The target is a YCII-related domain protein from unclassified bacteria.

Target sequence: MKKFIFFYFNSQLEKIRETVPSHIGYWNSHKFEYYKGGPFVDKTGGIIIFTADNTAQANKIISKDPFMIENLIAEYHLKEWI

Starting antibody Fv, numbered sequentially along each chain: VH: EVQLQQSGAELVKPGASVKLSCTASGFTSKVDTYHWVKQRPEQGLEWIGRIWLFIDQIKYDPKFQGKATITADTSSNTAYLQLSSLTSEDTAVYYCARGDFLRYWGQGTTLTVSS VL: DIVLTQSQKFMSTSVGDRVSVTCKASQNDDWLSAWYQQKPGQSPKALIYSADYRYSGVPDRFTGSGSGTDFTLTISNVQSEDLAEYFCQQFSGDLTTFGGGTKLEIK

A model of the two together, with the target as the first chain:
Amino acid sequence: MKKFIFFYFNSQLEKIRETVPSHIGYWNSHKFEYYKGGPFVDKTGGIIIFTADNTAQANKIISKDPFMIENLIAEYHLKEWI
Amino acid sequence: EVQLQQSGAELVKPGASVKLSCTASGFTSKVDTYHWVKQRPEQGLEWIGRIWLFIDQIKYDPKFQGKATITADTSSNTAYLQLSSLTSEDTAVYYCARGDFLRYWGQGTTLTVSS
Amino acid sequence: DIVLTQSQKFMSTSVGDRVSVTCKASQNDDWLSAWYQQKPGQSPKALIYSADYRYSGVPDRFTGSGSGTDFTLTISNVQSEDLAEYFCQQFSGDLTTFGGGTKLEIK
């Protein structure tokens, strides 16, 4: 398993706040070997560190995040991490 | 306009089972979550559980484990609550709710368990 | 187990007053708190989500506030139609729970 960083910036702050339970629930539904994350203090985005087999699987995982599904992410980066 | 339409009132005997329904219309969310909530006469709200179709997940409050069974049928946009081994403690109004933070609520279904 | 405590079960007020309904959570999670109104004979109605965000169509005299374990629903300029029971709610992981409720009476 490899570690990936999902670093993102929100759009539509009210819709983001309304969608937080789904976002948290989606990530919590996974059995990651490593998982840590949270929002920025100013609530403009967040970071999630998680494990996946490869970049293709990591991309698939983030693409199903409710924030992504509802088009609430303005900008994001996905990088493999040590 | 979004709507949650619940099935009609039920009068049932102790020991029986009942299946309540909640049909959604007008919702466009791709990440649907249905919740069921119990309210006994003159009492507060008790969360029973949820079914989250997006990831095929069902969760229950531990107090309702073994009592309640939540299912859904995506083709009819309907969630169901089945209650088993009914007792007088199951006499209540049952609400369905949908959306994060239980934004939308049905009208409630009154269940009376009486001999 | 999350416990939400609404210490005042009943409150009485008058039209035009300002009233605050309080809720104390046993755990710290202000992202996941909400408030509901239930008028006599009606289904609950969602008022506030994520501690302090008001749904569209909810009068601006309803204000959510607080963080951590302490949450408040404030009703300014109380109207006769605000006669209802008010419930706080909080998610904890995959589960959620409601406070015991506060019944607001209007003199």

All structures and binding effects described here are inferred by computation, and none has been measured.

## Mutant 1

Light-chain L32T/Y49F/D52L is a poorer predicted binder than the starting design. In CDR-L1, Thr32 gives up the leucine's contact with target Pro21 and Ile24. Framework Phe49 still rests against target Arg17 and Glu18 but lacks the hydroxyl that bonded to the Glu14 backbone. Leu52 has no lasting contact, and light-chain Ser50 lets go of target Arg17. Any of these losses could contribute.

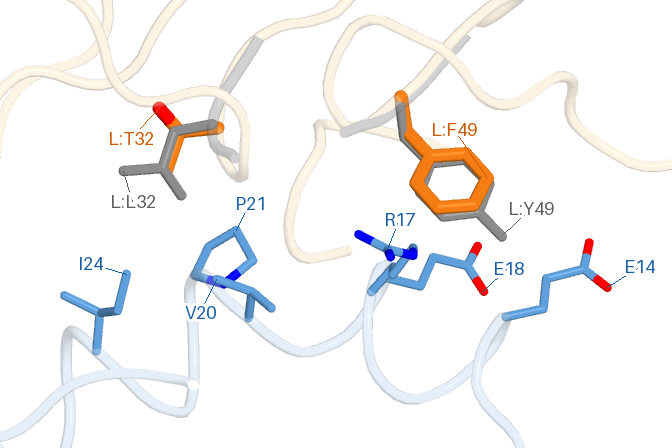
Light-chain Y49F and L32T near target Glu14, Arg17, Glu18, Pro21 and Ile24, with old side chains gray, new ones orange and target residues blue. Throughout, dashed lines are the polar contacts of just the one model drawn; the discussion ignores those that don't recur across predictions.

## Mutant 2

Heavy-chain F54I, in CDR-H2, is expected to hurt. The phenylalanine spans target Lys64, Pro66 and Ile69, whereas isoleucine reaches only Ile69. A broad ring probably covers this largely nonpolar patch better than a shorter, branched side chain.

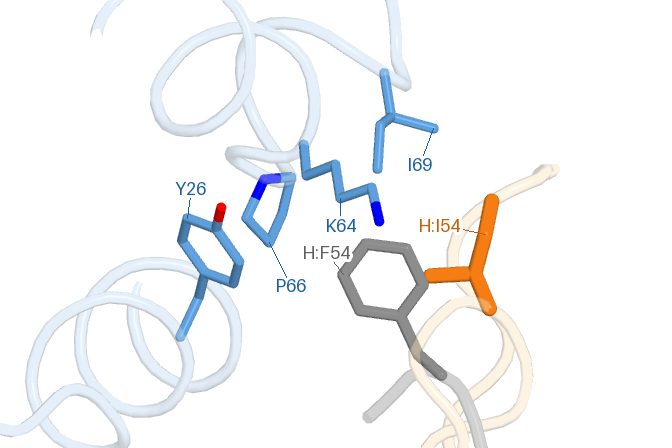
Heavy-chain F54I with target Tyr26, Lys64, Pro66 and Ile69.

## Mutant 3

With heavy-chain D100V and light-chain Y55N/F91M, the modelled interaction gets much weaker. No reliable binding arrangement emerges, so only the old contacts offer clues. Heavy-chain Asp100, in CDR-H3, hydrogen-bonds to target Ser22, which a valine side chain cannot do. The light-chain replacements also remove rings that lie against target Glu18 and Pro21.

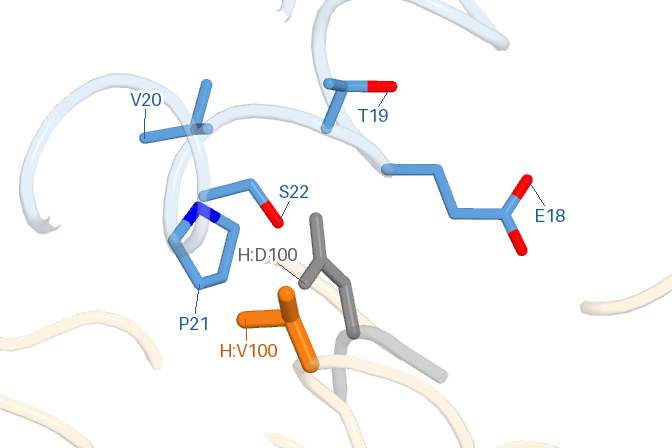
Heavy-chain D100V laid onto the earlier design's pose, beside target Glu18 through Ser22.

## Mutant 4

Light-chain Y53D, in CDR-L2, is predicted to diminish binding sharply, and the antibody can no longer be placed with confidence. The tyrosine lies against target Glu14 and Arg17. Aspartate might pair with the arginine in principle, but it removes the ring and could bring negative charge close to Glu14, either of which may explain the result.

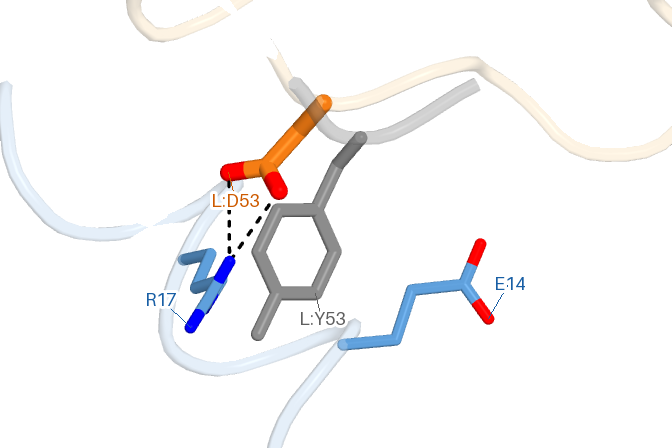
Light-chain Y53D with target Glu14 and Arg17.

## Mutant 5

Heavy-chain D100V with light-chain Y49R/S50P comes out far behind in the prediction, again with an uncertain placement. Valine forfeits the side-chain bonding to target Ser22. Light-chain Arg49 puts positive charge where tyrosine met target Arg17, and Pro50 lacks the hydroxyl and backbone NH that serine offers for hydrogen bonding. The blame cannot be divided among them.

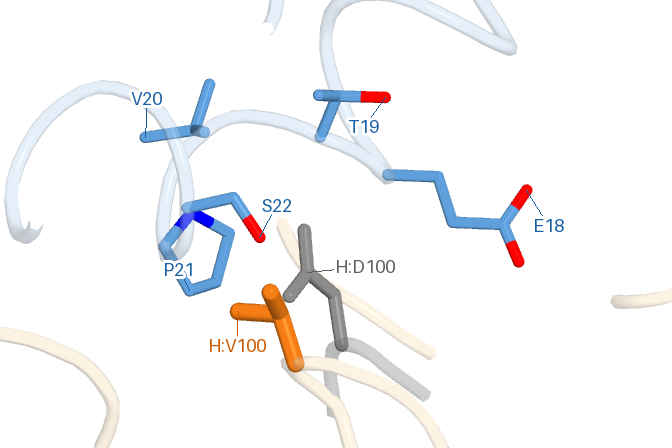
Heavy-chain D100V superimposed on the earlier design's pose, near target Glu18, Thr19, Pro21 and Ser22.

## Mutant 6

Light-chain S50E, in CDR-L2, is expected to hurt badly. Glutamate forms a salt bridge with target Arg17 in place of the serine's hydrogen bonds. Around it, light-chain Trp31 loses Arg17, while Tyr49 and Tyr53 lose their hold on target Glu14. The longer side chain seems to disturb a close-fitting cluster, at a cost the charge pair does not repay.

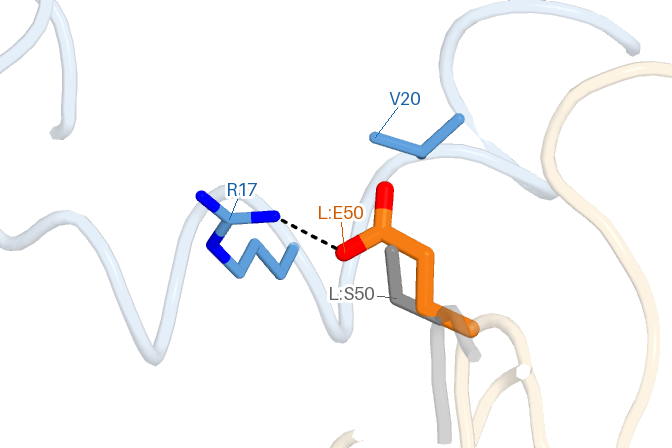
Light-chain S50E with target Arg17 and Val20.

## Mutant 7

Heavy-chain K30F/W52Q/R103K is predicted to diminish binding. Phe30, in CDR-H1, keeps the contact with target Ile69 and adds a backbone hydrogen bond to Glu70, while Lys103 preserves the salt bridge to target Glu18. In CDR-H2, Trp52 covers target Ser22, Gly25, Tyr26 and Pro66, but glutamine only grazes the surface. That uncompensated loss is a plausible cause, though it is not tested alone.

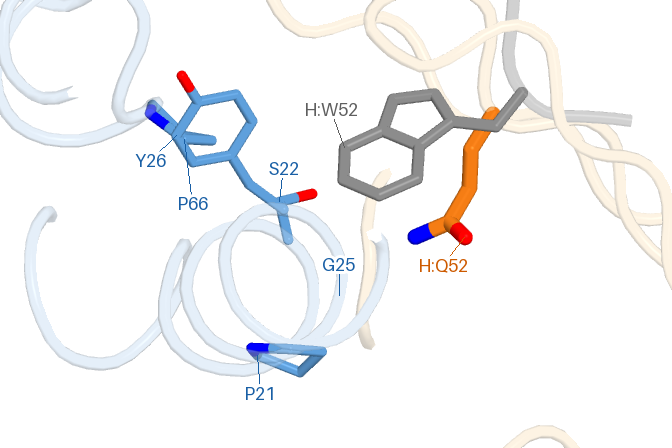
Heavy-chain W52Q with target Pro21, Ser22, Gly25, Tyr26 and Pro66.

## Mutant 8

Combining heavy-chain I55L with light-chain W31L/Y55N makes the modelled interaction weaker. Heavy-chain Leu55 settles against target Tyr26. In CDR-L1, however, Trp31 reaches target Arg17, Val20, Pro39 and Lys43, while leucine merely brushes Lys43. Light-chain Asn55 also drops the tyrosine's contact with target Glu18. Losing the aromatic surfaces probably outweighs the heavy-chain gain.

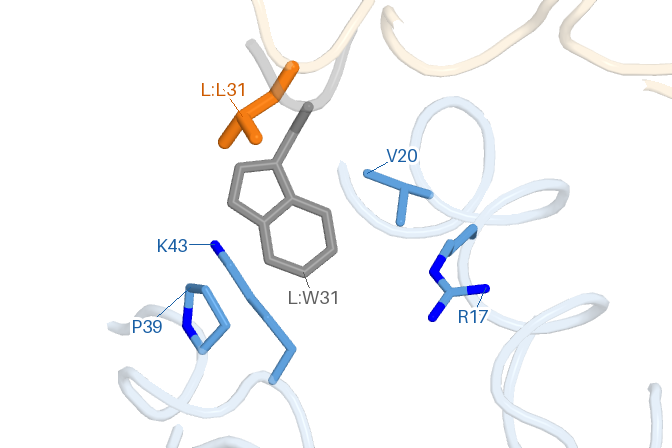
Light-chain W31L with target Arg17, Val20, Pro39 and Lys43.

## Mutant 9

Heavy-chain D100S is a better predicted binder and becomes the incumbent. Serine keeps the hydrogen bonds to the side chain and backbone of target Ser22 and adds a bond to the Glu18 backbone, although it packs less against Thr19 and Pro21. A small, neutral hydroxyl can donate to a backbone carbonyl, which a charged aspartate side chain cannot. Removing negative charge near Glu18 may also help.

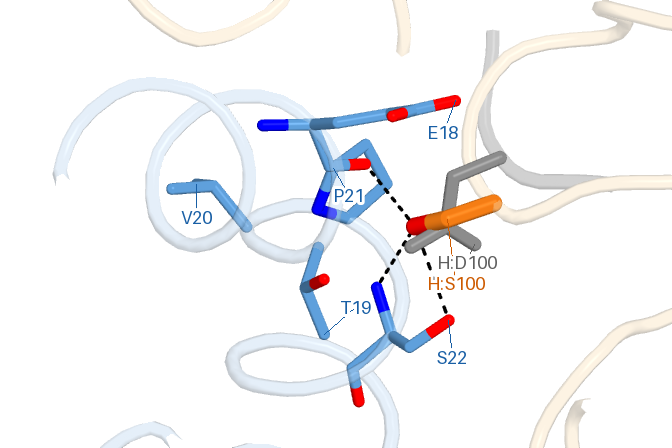
Heavy-chain D100S beside target Glu18 through Ser22.

## Mutant 10

Heavy-chain V31T/W52L/F101W falls far behind the new incumbent in the prediction. Thr31 adds hydrogen bonds to target Ser22 and Glu70, and Trp101, in CDR-H3, bonds to the Arg17 backbone. Leu52 keeps only target Gly25 from the tryptophan's broad footprint. Heavy-chain Ser100 also loses its bond to the target's Glu18 backbone, and light-chain Trp31 leaves Arg17. No single replacement can be blamed.

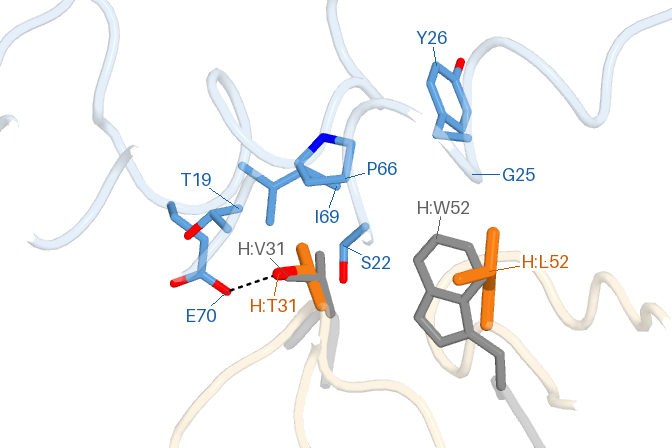
Heavy-chain V31T and W52L with target Ser22, Gly25, Tyr26, Pro66, Ile69 and Glu70.

## Mutant 11

On its own, heavy-chain V31T leaves predicted binding about the same and is not kept. Threonine has nearly the shape of valine, so it retains the CDR-H1 contacts with target Pro66, Ile69 and Glu70 while adding hydrogen bonds to Glu70. Those bonds may simply replace ones to water.

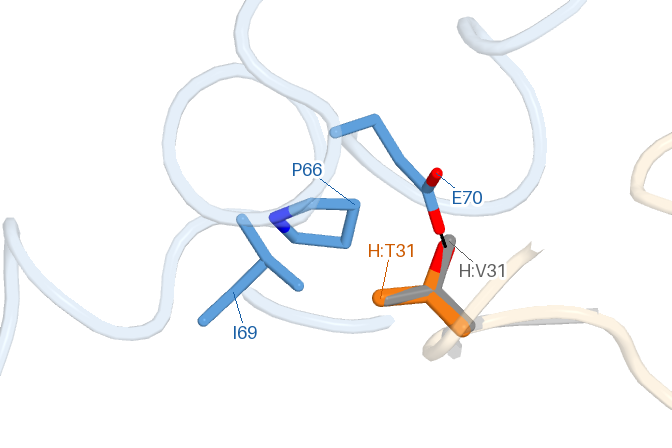
Heavy-chain V31T with target Pro66, Ile69 and Glu70.

## Mutant 12

Heavy-chain S100N with light-chain S50R/Y55F is a much poorer predicted binder, and the antibody shifts on the target. Heavy-chain Asn100 retains the serine's hydrogen bonds, which directs suspicion to the light chain. There, Arg50 gives up the bonds to target Arg17, and Phe55 scarcely reaches Glu18. As with glutamate, a long side chain at light-chain position 50 may fit poorly, here with like-charge repulsion added.

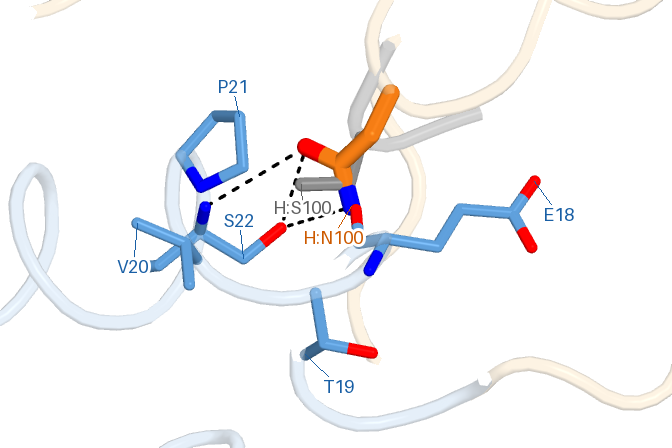
Heavy-chain S100N with target Glu18, Thr19, Val20, Pro21 and Ser22.

## Mutant 13

Light-chain T96F, in CDR-L3, makes little difference to predicted binding, so the incumbent stays. The ring reaches target Pro21, where threonine had no lasting contact. Light-chain Phe91 also gains target Ile24, and Asp94 bonds to Asn28. These gains may be offset as heavy-chain Trp52 and Phe54 lose target Gly25 and Pro66, respectively.

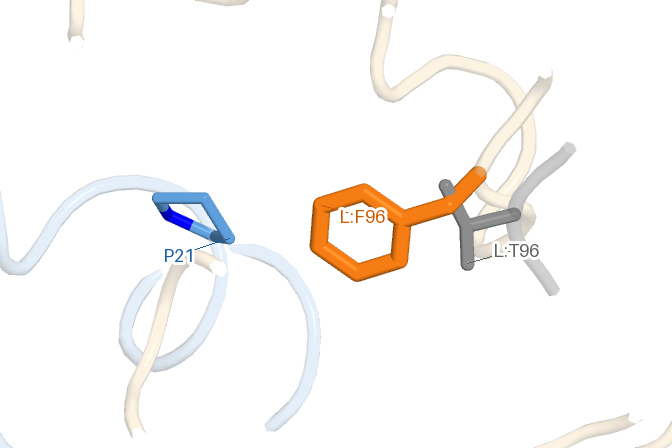
Light-chain T96F with target Pro21.

## Mutant 14

Heavy-chain W52L/F101W together with light-chain T96F is predicted to boost binding, and this mutant becomes the incumbent. Heavy-chain Trp101 keeps the phenylalanine's contacts with target Glu18 and Pro21 and bonds to the Arg17 backbone, presumably through its indole NH. Light-chain Phe96 meets Pro21 too. Heavy-chain Leu52 touches only target Gly25, but heavy-chain Thr33 now bonds to target Ser22, and Gln57 reaches target Ser29.

The same heavy-chain pair fares badly alongside V31T, although V31T and T96F are each neutral alone. The benefit therefore appears to depend on the combination. Perhaps the smaller leucine lets the new rings settle around Pro21, but the contacts do not fully explain the reversal.

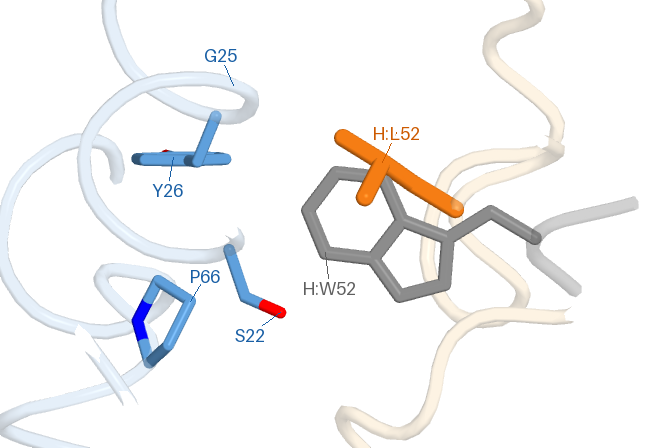
Heavy-chain W52L with target Ser22, Gly25, Tyr26 and Pro66.

## Mutant 15

The modelled interaction gets much weaker with heavy-chain S29P and light-chain Y53T/D94M. Heavy-chain Pro29 loses the serine's hydrogen bond to target Glu70. Light-chain Thr53 still touches target Glu14 but trades ring contact with Arg17 for a hydrogen bond, while Met94 gains Ile24, Gly25 and Asn28. Heavy-chain Ser100 loses its bonds to the target's Glu18 and Ser22 backbone, suggesting that the new contacts come at the expense of the central fit.

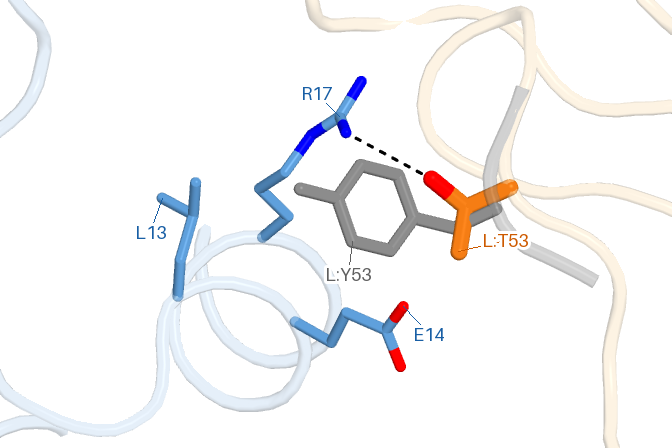
Light-chain Y53T with target Leu13, Glu14 and Arg17.

## Mutant 16

Heavy-chain V31E/Q57R with light-chain S50N comes out far behind in the prediction and adopts a different binding arrangement. Heavy-chain Glu31 lies against target Leu13, Arg57 forms a salt bridge with Glu75, and light-chain Asn50 bonds to the Ser63 backbone. The original site may reject a glutamate beside target Ile69 and Glu70, or a larger residue at Arg17, but the move obscures the individual effects.

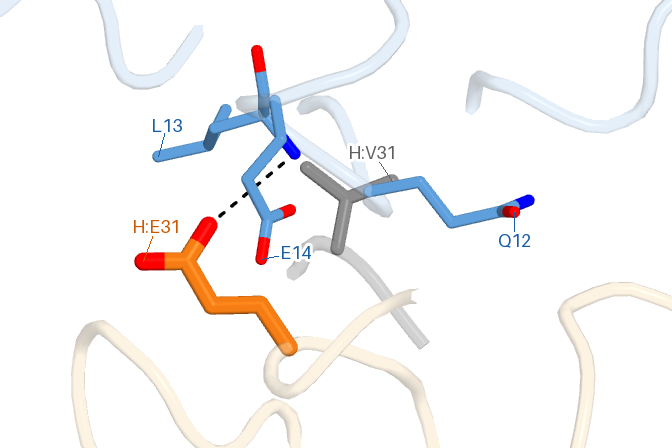
Heavy-chain V31E near target Gln12, Leu13 and Glu14, with the old binder laid onto the new pose.

## The resulting design

The best design is mutant 14, carrying heavy-chain W52L/D100S/F101W and light-chain T96F. It is a far better predicted binder than the start, with a confidently modelled interface.

Final sequence: VH: EVQLQQSGAELVKPGASVKLSCTASGFTSKVDTYHWVKQRPEQGLEWIGRILLFIDQIKYDPKFQGKATITADTSSNTAYLQLSSLTSEDTAVYYCARGSWLRYWGQGTTLTVSS VL: DIVLTQSQKFMSTSVGDRVSVTCKASQNDDWLSAWYQQKPGQSPKALIYSADYRYSGVPDRFTGSGSGTDFTLTISNVQSEDLAEYFCQQFSGDLFTFGGGTKLEIK

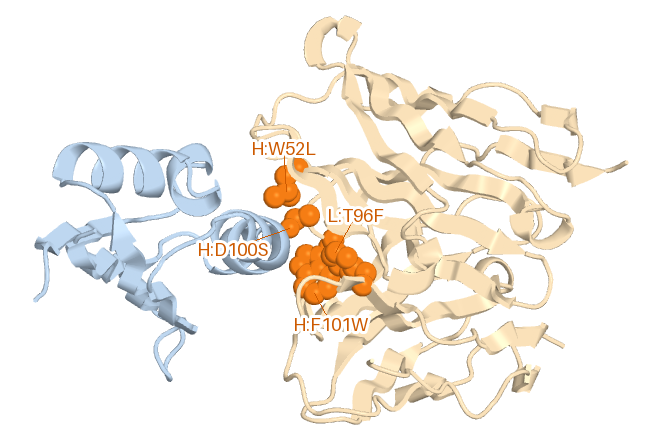
The whole final complex, with the target pale blue, the binder pale orange and side chains that differ from the start as orange spheres.

## What this target wants

The predictions favor a close fit along the target's helical surface from Glu14 to Ser22. At heavy-chain position 100, they prefer a small, neutral serine bonding to target Ser22 and the Glu18 backbone. Heavy-chain Trp101 and light-chain Phe91 and Phe96 surround target Pro21 with rings, though the new rings are supported only as a set with heavy-chain Leu52. Heavy-chain Arg103 supplies a positive partner for target Glu18.

Around target Glu14, Arg17 and Glu18, the favored arrangement is a small light-chain Ser50 among aromatic Trp31, Tyr49, Tyr53 and Tyr55. The single-replacement evidence is clearest at positions 50 and 53. At the target's Pro66 and Ile69 patch, the predictions favor a ring at heavy-chain position 54 and accept either valine or threonine at heavy-chain position 31.

They argue against acidic residues at light-chain positions 50 and 53, despite the nearby arginine, and against stripping rings from the light-chain cluster. An added salt bridge or hydrogen bond is no assurance of better predicted binding, especially when neighboring contacts loosen.